Scientist: How does a nanobody grip a site that mixes aromatic and aliphatic side chains with charged groups, whose burial costs them their water? The target is a bacterial ribosomal-protein-serine acetyltransferase.

Its sequence is: MFSRQVTDQITLRLALPFYAEPLFRLTDENRGYLRRWLPWLDAVTEVDQTRRFLVAQLDRFAKGDALCVLIFWEHELIGVAGFHTIDATNQIGTIGYWLAEAFTGRGIMTHVVQSLIDVGQQYYWLQRFEIRCAVDNHASRAIPERLGFKLEGVLQRAEKIYGRWHDMAVYALLRSPPR

The starting nanobody is: EVQLVESGGGLVQPGGSLRLSCAASGRTISTYVLAWYRQAPGKGRELVAGISSRGSTEYADSVKGRFTISRDNAKNTLYLQMNSLRPEDTAVYYCAAVRTSWWWFVFQFPELFDYWGQGTLVTVSS

Here is the predicted structure of the unmutated complex.
Amino acid sequence: MFSRQVTDQITLRLALPFYAEPLFRLTDENRGYLRRWLPWLDAVTEVDQTRRFLVAQLDRFAKGDALCVLIFWEHELIGVAGFHTIDATNQIGTIGYWLAEAFTGRGIMTHVVQSLIDVGQQYYWLQRFEIRCAVDNHASRAIPERLGFKLEGVLQRAEKIYGRWHDMAVYALLRSPPR
Amino acid sequence: EVQLVESGGGLVQPGGSLRLSCAASGRTISTYVLAWYRQAPGKGRELVAGISSRGSTEYADSVKGRFTISRDNAKNTLYLQMNSLRPEDTAVYYCAAVRTSWWWFVFQFPELFDYWGQGTLVTVSS
């Protein structure tokens, strides 16, 4: 419901509260893999927390401040992506994403991020797209690199994830909105 | 190494207003995600409002339209304007800070914030 087709197999669905159970299960099944790079895994222990998160994202969507989508491979939920911030004043969108381990390495996220860039240009008039990745997260960095983002710098000790500091690579892509 | 100090709490009648301040020292807060949490007796800490480093805000449903979070990076200070106060707003109010690119997740999880103030009491009573 409320979806965008990206490829024959890849669909983006608006992240709605009734996806709370499958999203929590996906998170729970992938904790070991995801917690290397994502600081919030240990905090999410109940479906109701996932439901409250989805309600909060829907509120931000209504305000034009964010767009959270769920990634489906055919009919299976496999990840999350979106604009975790939309700055309408400066026309900047900041993109975040994660994918279940079993679906990594197939080019899926590159297609998803391109589709989000198209949405950001067409519906939000964004002119700058940002992605931040831990410097040593080479899989995540490959996404903006394939899509022609420019590496603008490295923020030292920008994020602490389970006791370990990470330097963060900052990637940006500039686009003009459609007329 | 960020120190946070809240001020502005007190006793106020229902329907009244208060403005809370949270002064930061040690480091500038310009790259920090900031939030106000509150804790009523016998309850856990709950989000009141959050603000990202770029100014995006989130509010608890119970305070929408009555409370406004703002930040002044030049003064290294976080604010909470509280209007139309109700007895249910009685709590100790805490400011919190963390530097993260995952700000859109952290507001739901107070345990992810690294720095906390000591709290300031707000009592709404006749």
């Amino acid at each position: 419901m409320f979806s965008r087709q990206v490829t024959d197999q890849i669909t983006l669905r608006l992240a709605l509260p009734f996806y709370a159970e499958p999203l929590f299960r996906l998170t729970d099944e992938n904790r070991g893999y995801l917690r290397r790079w994502l600081p919030w895994l240990d905090a999410v222990t109940e479906v109701d927390q996932t439901r409250r998160f989805l309600v909060a994202q829907l509120d931000r969507f209504a305000k034009g401040d964010a767009l959270c989508v769920l990634i489906f491979w055919e009919h299976e939920l496999i990840g999350v992506a979106g604009f975790h911030t939309i700055d309408a004043t400066n026309q900047i969108g900041t993109i975040g994403y994660w994918l279940a381990e079993a679906f990594t390495g197939r080019g899926i996220m590159t297609h998803v991020v391109q589709s989000l860039i198209d949405v950001g240009q067409q519906y939000y008039w964004l002119q700058r797209f940002e992605i931040r990745c831990a410097v040593d997260n080479h899989a995540s960095r490959a996404i903006p690199e394939r899509l022609g983002f420019k590496l603008e710098g490295v923020l030292q000790r920008a994020e602490k994830i389970y006791g370990r500091w990470h330097d963060m690579a900052v990637y940006a892509l500039l686009r003009s909105p459609p007329r | 190494e960020v120190q946070l100090v809240e001020s502005g709490g007190g006793l106020v009648q229902p329907g009244g207003s208060l403005r809370l301040s949270c002064a930061a020292s040690g480091r500038t807060i310009s790259t920090y995600v900031l939030a106000w949490y509150r804790q009523a007796p016998g309850k856990g800490r709950e989000l009141v409002a959050g603000i990202s480093s770029r100014g995006s805000t989130e509010y608890a449903d119970s305070v929408k339209g009555r409370f406004t979070i703002s930040r002044d990076n030049a003064k290294n200070t976080l604010y909470l304007q509280m209007n139309s106060l109700r007895p249910e707003d009685t709590a100790v109010y805490y400011c919190a800070a963390v530097r993260t690119s995952w700000w859109w997740f952290v507001f739901q999880f107070p345990e992810l914030f690294d720095y906390w103030g000591q709290g300031t009491l707000v009592t709404v009573s006749s």

Colleague: All the structures and binding outcomes here are computed, and none comes from an assay. Numbering runs sequentially along each chain, without an antibody scheme. Each variant is built on and compared with the incumbent, the best design so far.

Scientist: What happens with Arg54 to Lys in the binder's CDR2 loop, plus Trp104 to Tyr and Phe109 to Trp in CDR3?

Colleague: That variant is expected to be a far weaker binder. Originally, Arg54 forms a salt bridge with target Glu130, Trp104 rests against target Phe53 and His84, and Phe109 covers target Ala43, Val44 and Gln49. The variant cannot be placed reliably, so contacts cannot tell us which replacement matters.

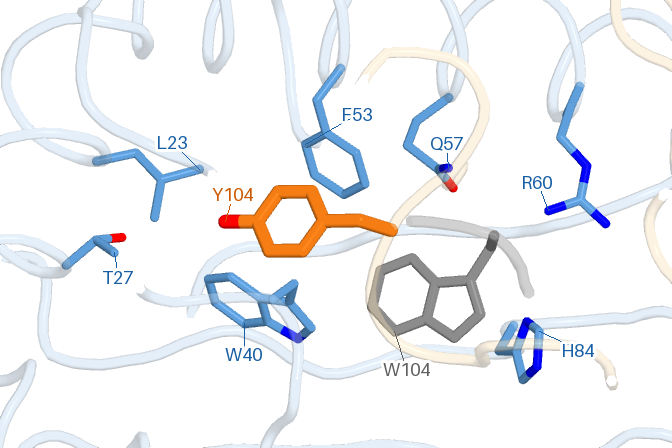
Trp104 to Tyr, with the old side chain gray, the new one orange, and target residues including Phe53 and His84 blue. Dashes in these pictures mark polar contacts in a single prediction; the text counts only contacts that most of the models share.

Scientist: And Ser53 to Asp in CDR2, with Phe105 to Tyr in CDR3?

Colleague: We expect a stronger binder, and it becomes the incumbent. Tyr105 keeps the ring's contacts with target Trp40 and Phe53 and adds Val44. Binder position 53 has no consistent partner before or after, though neither replacement is tested alone.

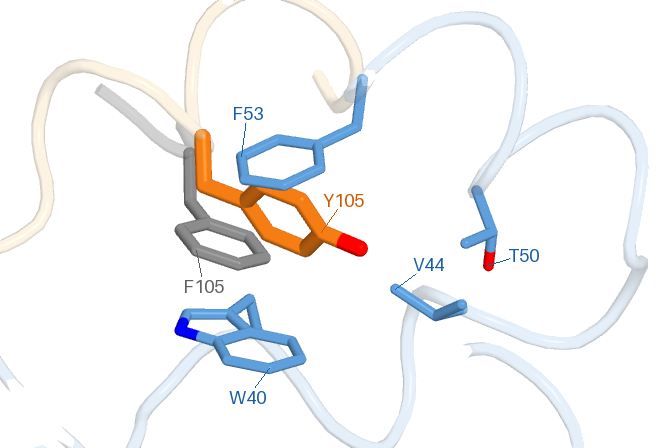
Phe105 to Tyr beside target Trp40, Val44, Thr50 and Phe53.

Scientist: What about Arg99 to Asn in CDR3?

Colleague: This is predicted to bind more strongly and is carried forward. Arginine hydrogen-bonds to the target backbone at Arg157 and Ala158, while asparagine keeps only the Ala158 bond. That hardly explains a gain, though binder Trp102 also trades target Pro39 for Gly96 and Tyr97.

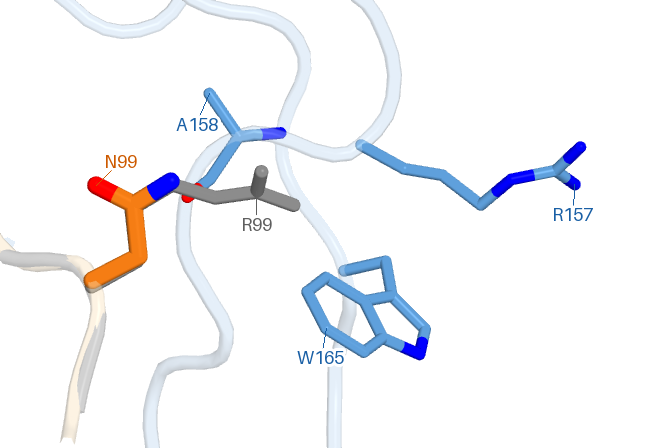
Arg99 to Asn near target Arg157, Ala158 and Trp165.

Scientist: How does Phe109 to Met fare?

Colleague: A weaker binder is expected, so Phe109 stays. Of the ring's target partners, Ala43, Val44 and Gln49, methionine retains only Ala43. A flexible chain probably covers this patch less well.

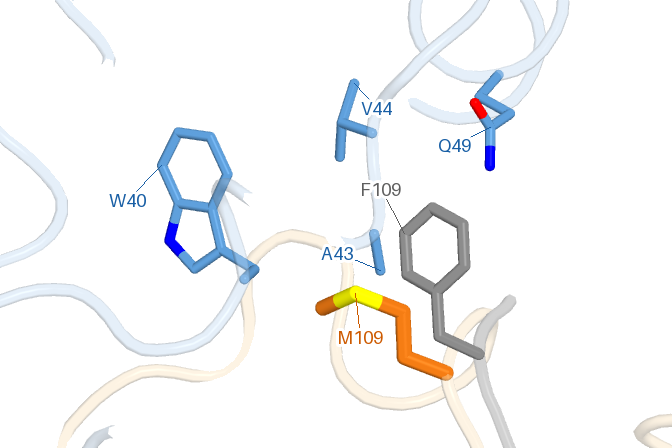
Phe109 to Met with target Ala43, Val44 and Gln49.

Scientist: And its CDR3 neighbour, Gln108 to Asp?

Colleague: Predicted binding is weaker, and the incumbent stands. Glutamine hydrogen-bonds to the backbone of target Gln49, whereas aspartate only grazes target Arg52 and Phe53. It is shorter and lacks the amide donor, which may explain the loss.

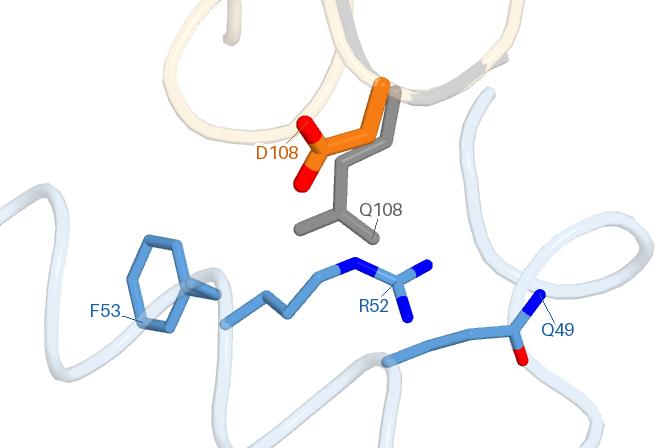
Gln108 to Asp near target Gln49, Arg52 and Phe53.

Scientist: What about Asn99 to Phe, Ser101 to His and Trp102 to His, all in CDR3?

Colleague: Together they are expected to give a stronger binder, the new incumbent. Phe99 exchanges a hydrogen bond for packing against target Leu155, Ala158, Glu159 and Met168, a largely nonpolar patch. His101 keeps serine's bonds to target Glu159 and adds contact with Arg132 and Met168. His102 touches fewer residues than tryptophan but bonds to the backbone of target Tyr97. Binder Asp53 also gains a salt bridge to target Arg132. The credit belongs to the set.

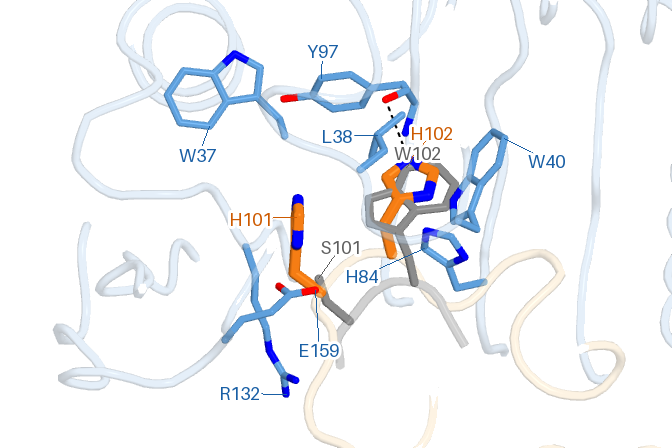
Trp102 to His and Ser101 to His among target Leu38, His84, Tyr97, Arg132 and Glu159.

Scientist: And Phe99 to Arg, His102 to Trp and Tyr105 to Phe?

Colleague: The prediction is a much weaker binder, so none is kept. Arg99 bonds to the backbone of target Arg157 but gives up most of the ring's packing. Trp102 touches more residues yet loses the bond to target Tyr97. Phe105 loses target Val44 and Thr50, including a hydrogen bond that tyrosine makes to Thr50 in the incumbent. Any of these could contribute.

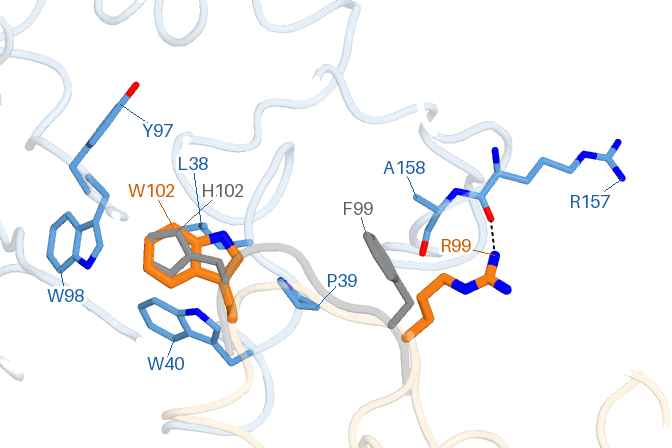
His102 to Trp and Phe99 to Arg with target Leu38, Trp40, Tyr97, Arg157 and Ala158.

Scientist: What does Thr100 to Val do in CDR3?

Colleague: Expected binding is about the same, and Thr100 remains. The similarly shaped valine lies against target Glu159 instead of hydrogen-bonding to it, suggesting that this bond is dispensable.

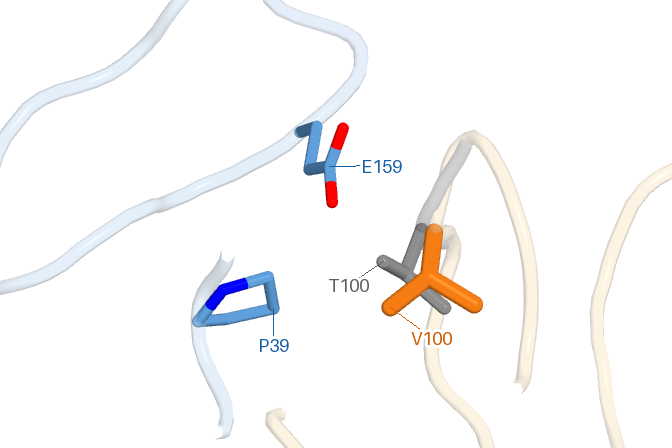
Thr100 to Val beside target Pro39 and Glu159.

Scientist: And Thr100 to Val together with Phe109 to Tyr?

Colleague: That pair is expected to make a far weaker binder and is dropped. Tyr109 keeps target Ala43 and Val44 but loses Gln49. Val100 now bonds through its backbone to target Arg132, and binder His101 loses its backbone bond to target Glu159. Since valine alone changes little, the added hydroxyl seems poorly tolerated, at least in this combination.

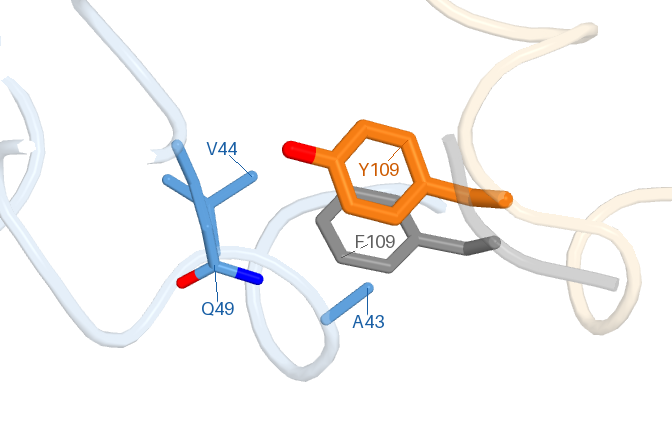
Phe109 to Tyr against target Ala43, Val44 and Gln49.

Scientist: How about Phe99 to Ile, Glu111 to Ser and Leu112 to Phe, within CDR3?

Colleague: We expect a weaker binder, leaving the incumbent in place. Ile99 only brushes target Ala158 and Glu159, Ser111 loses a faint contact with target Ala43, and Phe112 reaches Ala43 as well as target Trp40. The salt bridge from binder Asp53 also disappears. Lost packing at 99 is a plausible cause, but is not isolated.

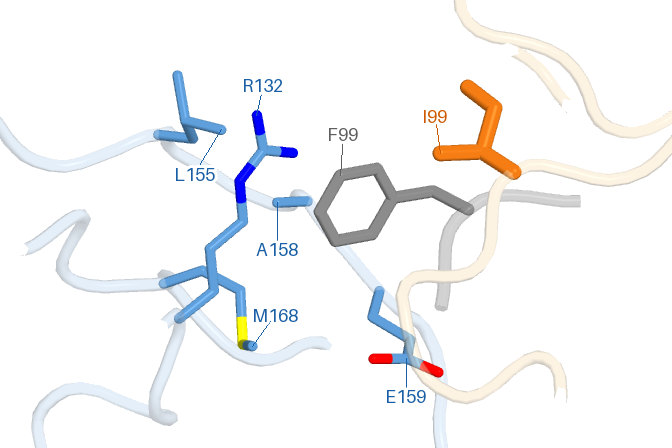
Phe99 to Ile near target Leu155, Ala158, Glu159 and Met168.

Scientist: What follows from Tyr105 to Gln?

Colleague: Predicted binding is far weaker, so tyrosine stays. It spans target Trp40, Val44, Thr50 and Phe53, while glutamine keeps only Phe53 and misses the Thr50 bond. Polarity without the ring appears insufficient.

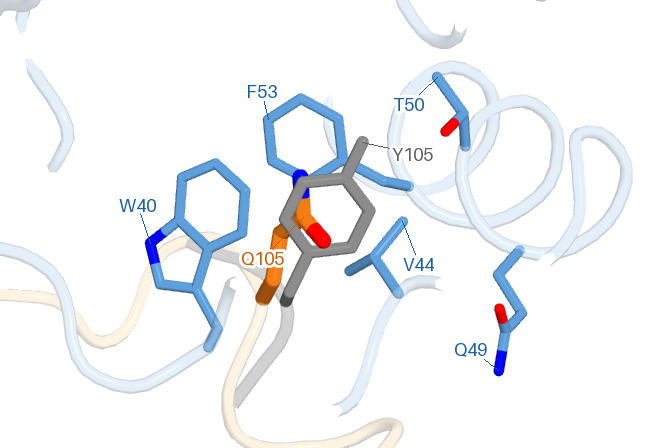
Tyr105 to Gln among target Trp40, Val44, Thr50 and Phe53.

Scientist: And Phe99 to Arg with Tyr105 to Pro?

Colleague: This variant is expected to be a much weaker binder and is set aside. Both rings' packing goes, leaving Arg99 skimming target Arg157 and Ala158, and Pro105 just reaching target Gln57. The nanobody also shifts on the target, perhaps partly because proline constrains the loop.

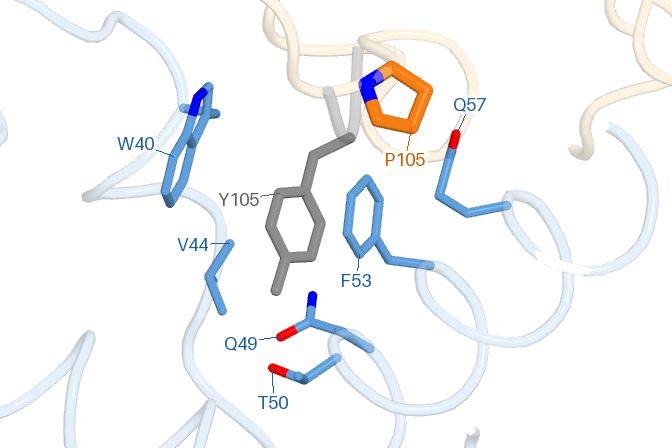
Tyr105 to Pro with target Trp40, Val44, Phe53 and Gln57.

Scientist: What about Trp104 to Thr?

Colleague: A weaker binder is predicted, and Trp104 is retained. In the incumbent it contacts target Phe53, Val80, Ala81, His84 and Trp98, and hydrogen-bonds to His84. Threonine reaches only target Trp40 and Phe53, probably leaving much of that space empty.

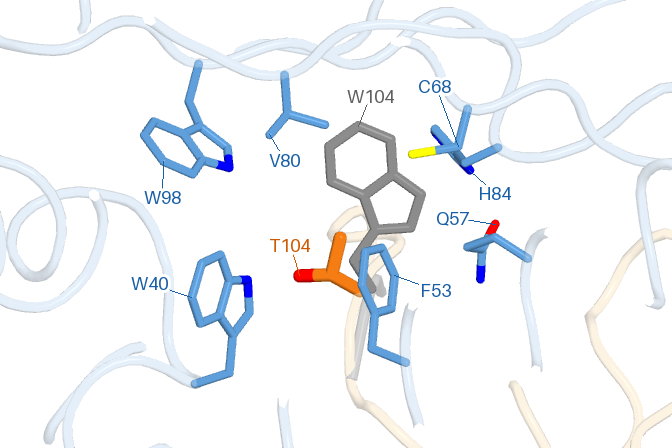
Trp104 to Thr among target Trp40, Phe53, Val80, His84 and Trp98.

Scientist: How does His102 to Asn compare?

Colleague: It is expected to be a stronger binder and takes over as incumbent. Asparagine keeps contact with target Leu38 and His84 but hydrogen-bonds to Trp40 instead of the Tyr97 backbone. Binder Trp104 gains a backbone bond to target Trp40 and packing with Gly96 and Tyr97, so a smaller neighbour may let it settle better.

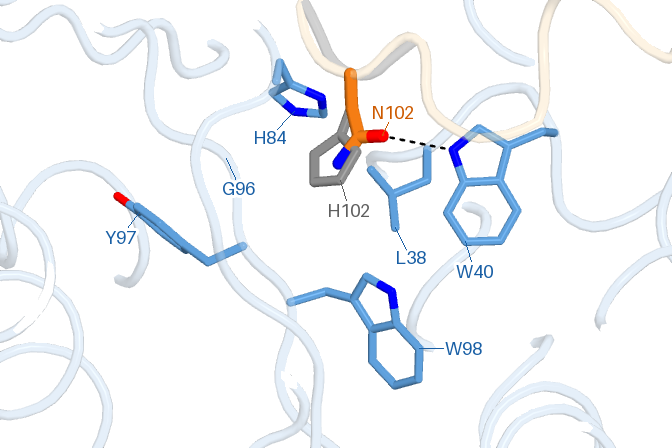
His102 to Asn near target Leu38, Trp40, His84 and Tyr97.

Scientist: And Trp104 to Ile?

Colleague: We expect a far weaker binder, so tryptophan stays. Its broad network gives way to contact with target Trp40 alone, and the nanobody sits differently. Taken with threonine, this suggests that small branched side chains, polar or not, cannot stand in for the indole.

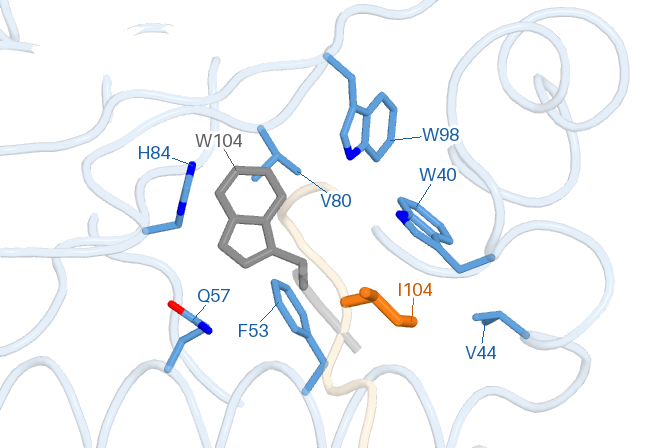
Trp104 to Ile with target Trp40, Phe53, Val80, His84 and Trp98.

Scientist: Which design is best overall?

Colleague: The one carrying Ser53 to Asp, Arg99 to Phe, Ser101 to His, Trp102 to Asn and Phe105 to Tyr. It is expected to be a far stronger binder than the start, with a confidently modelled interface.

Its sequence is: EVQLVESGGGLVQPGGSLRLSCAASGRTISTYVLAWYRQAPGKGRELVAGISDRGSTEYADSVKGRFTISRDNAKNTLYLQMNSLRPEDTAVYYCAAVFTHNWWYVFQFPELFDYWGQGTLVTVSS

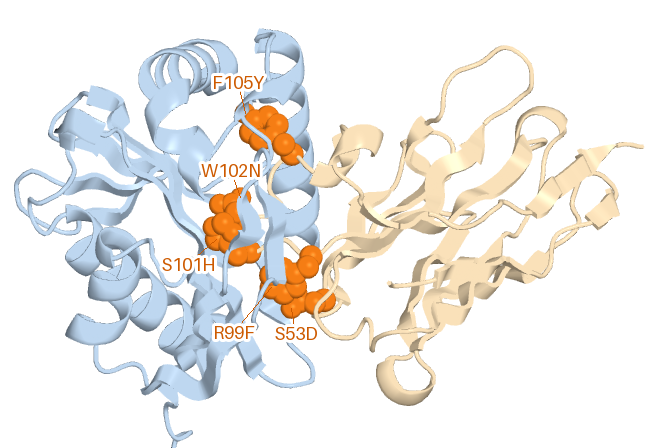
The whole final complex, with the target pale blue, the binder pale orange, and side chains that differ from the start as orange spheres.

Scientist: So what does this target want from a binder?

Colleague: The predictions favor a CDR3 with particular aromatics: Trp104 among target Phe53, His84 and Trp98, Tyr105 across target Trp40, Val44 and Thr50, and Phe109 over target Ala43 and Gln49. They also favor amides for hydrogen bonding, Asn102 to target Trp40 and Gln108 to target Gln49.

Phe99 by target Leu155 and Met168, His101 by target Glu159, and the CDR2 salt bridges, Asp53 to target Arg132 and Arg54 to target Glu130, have support only from combined replacements. Binder position 100 tolerates valine on its own. The predictions argue against removing the rings at 104, 105 or 109, placing aspartate at 108, returning arginine to 99 and, less certainly, adding a hydroxyl at 109.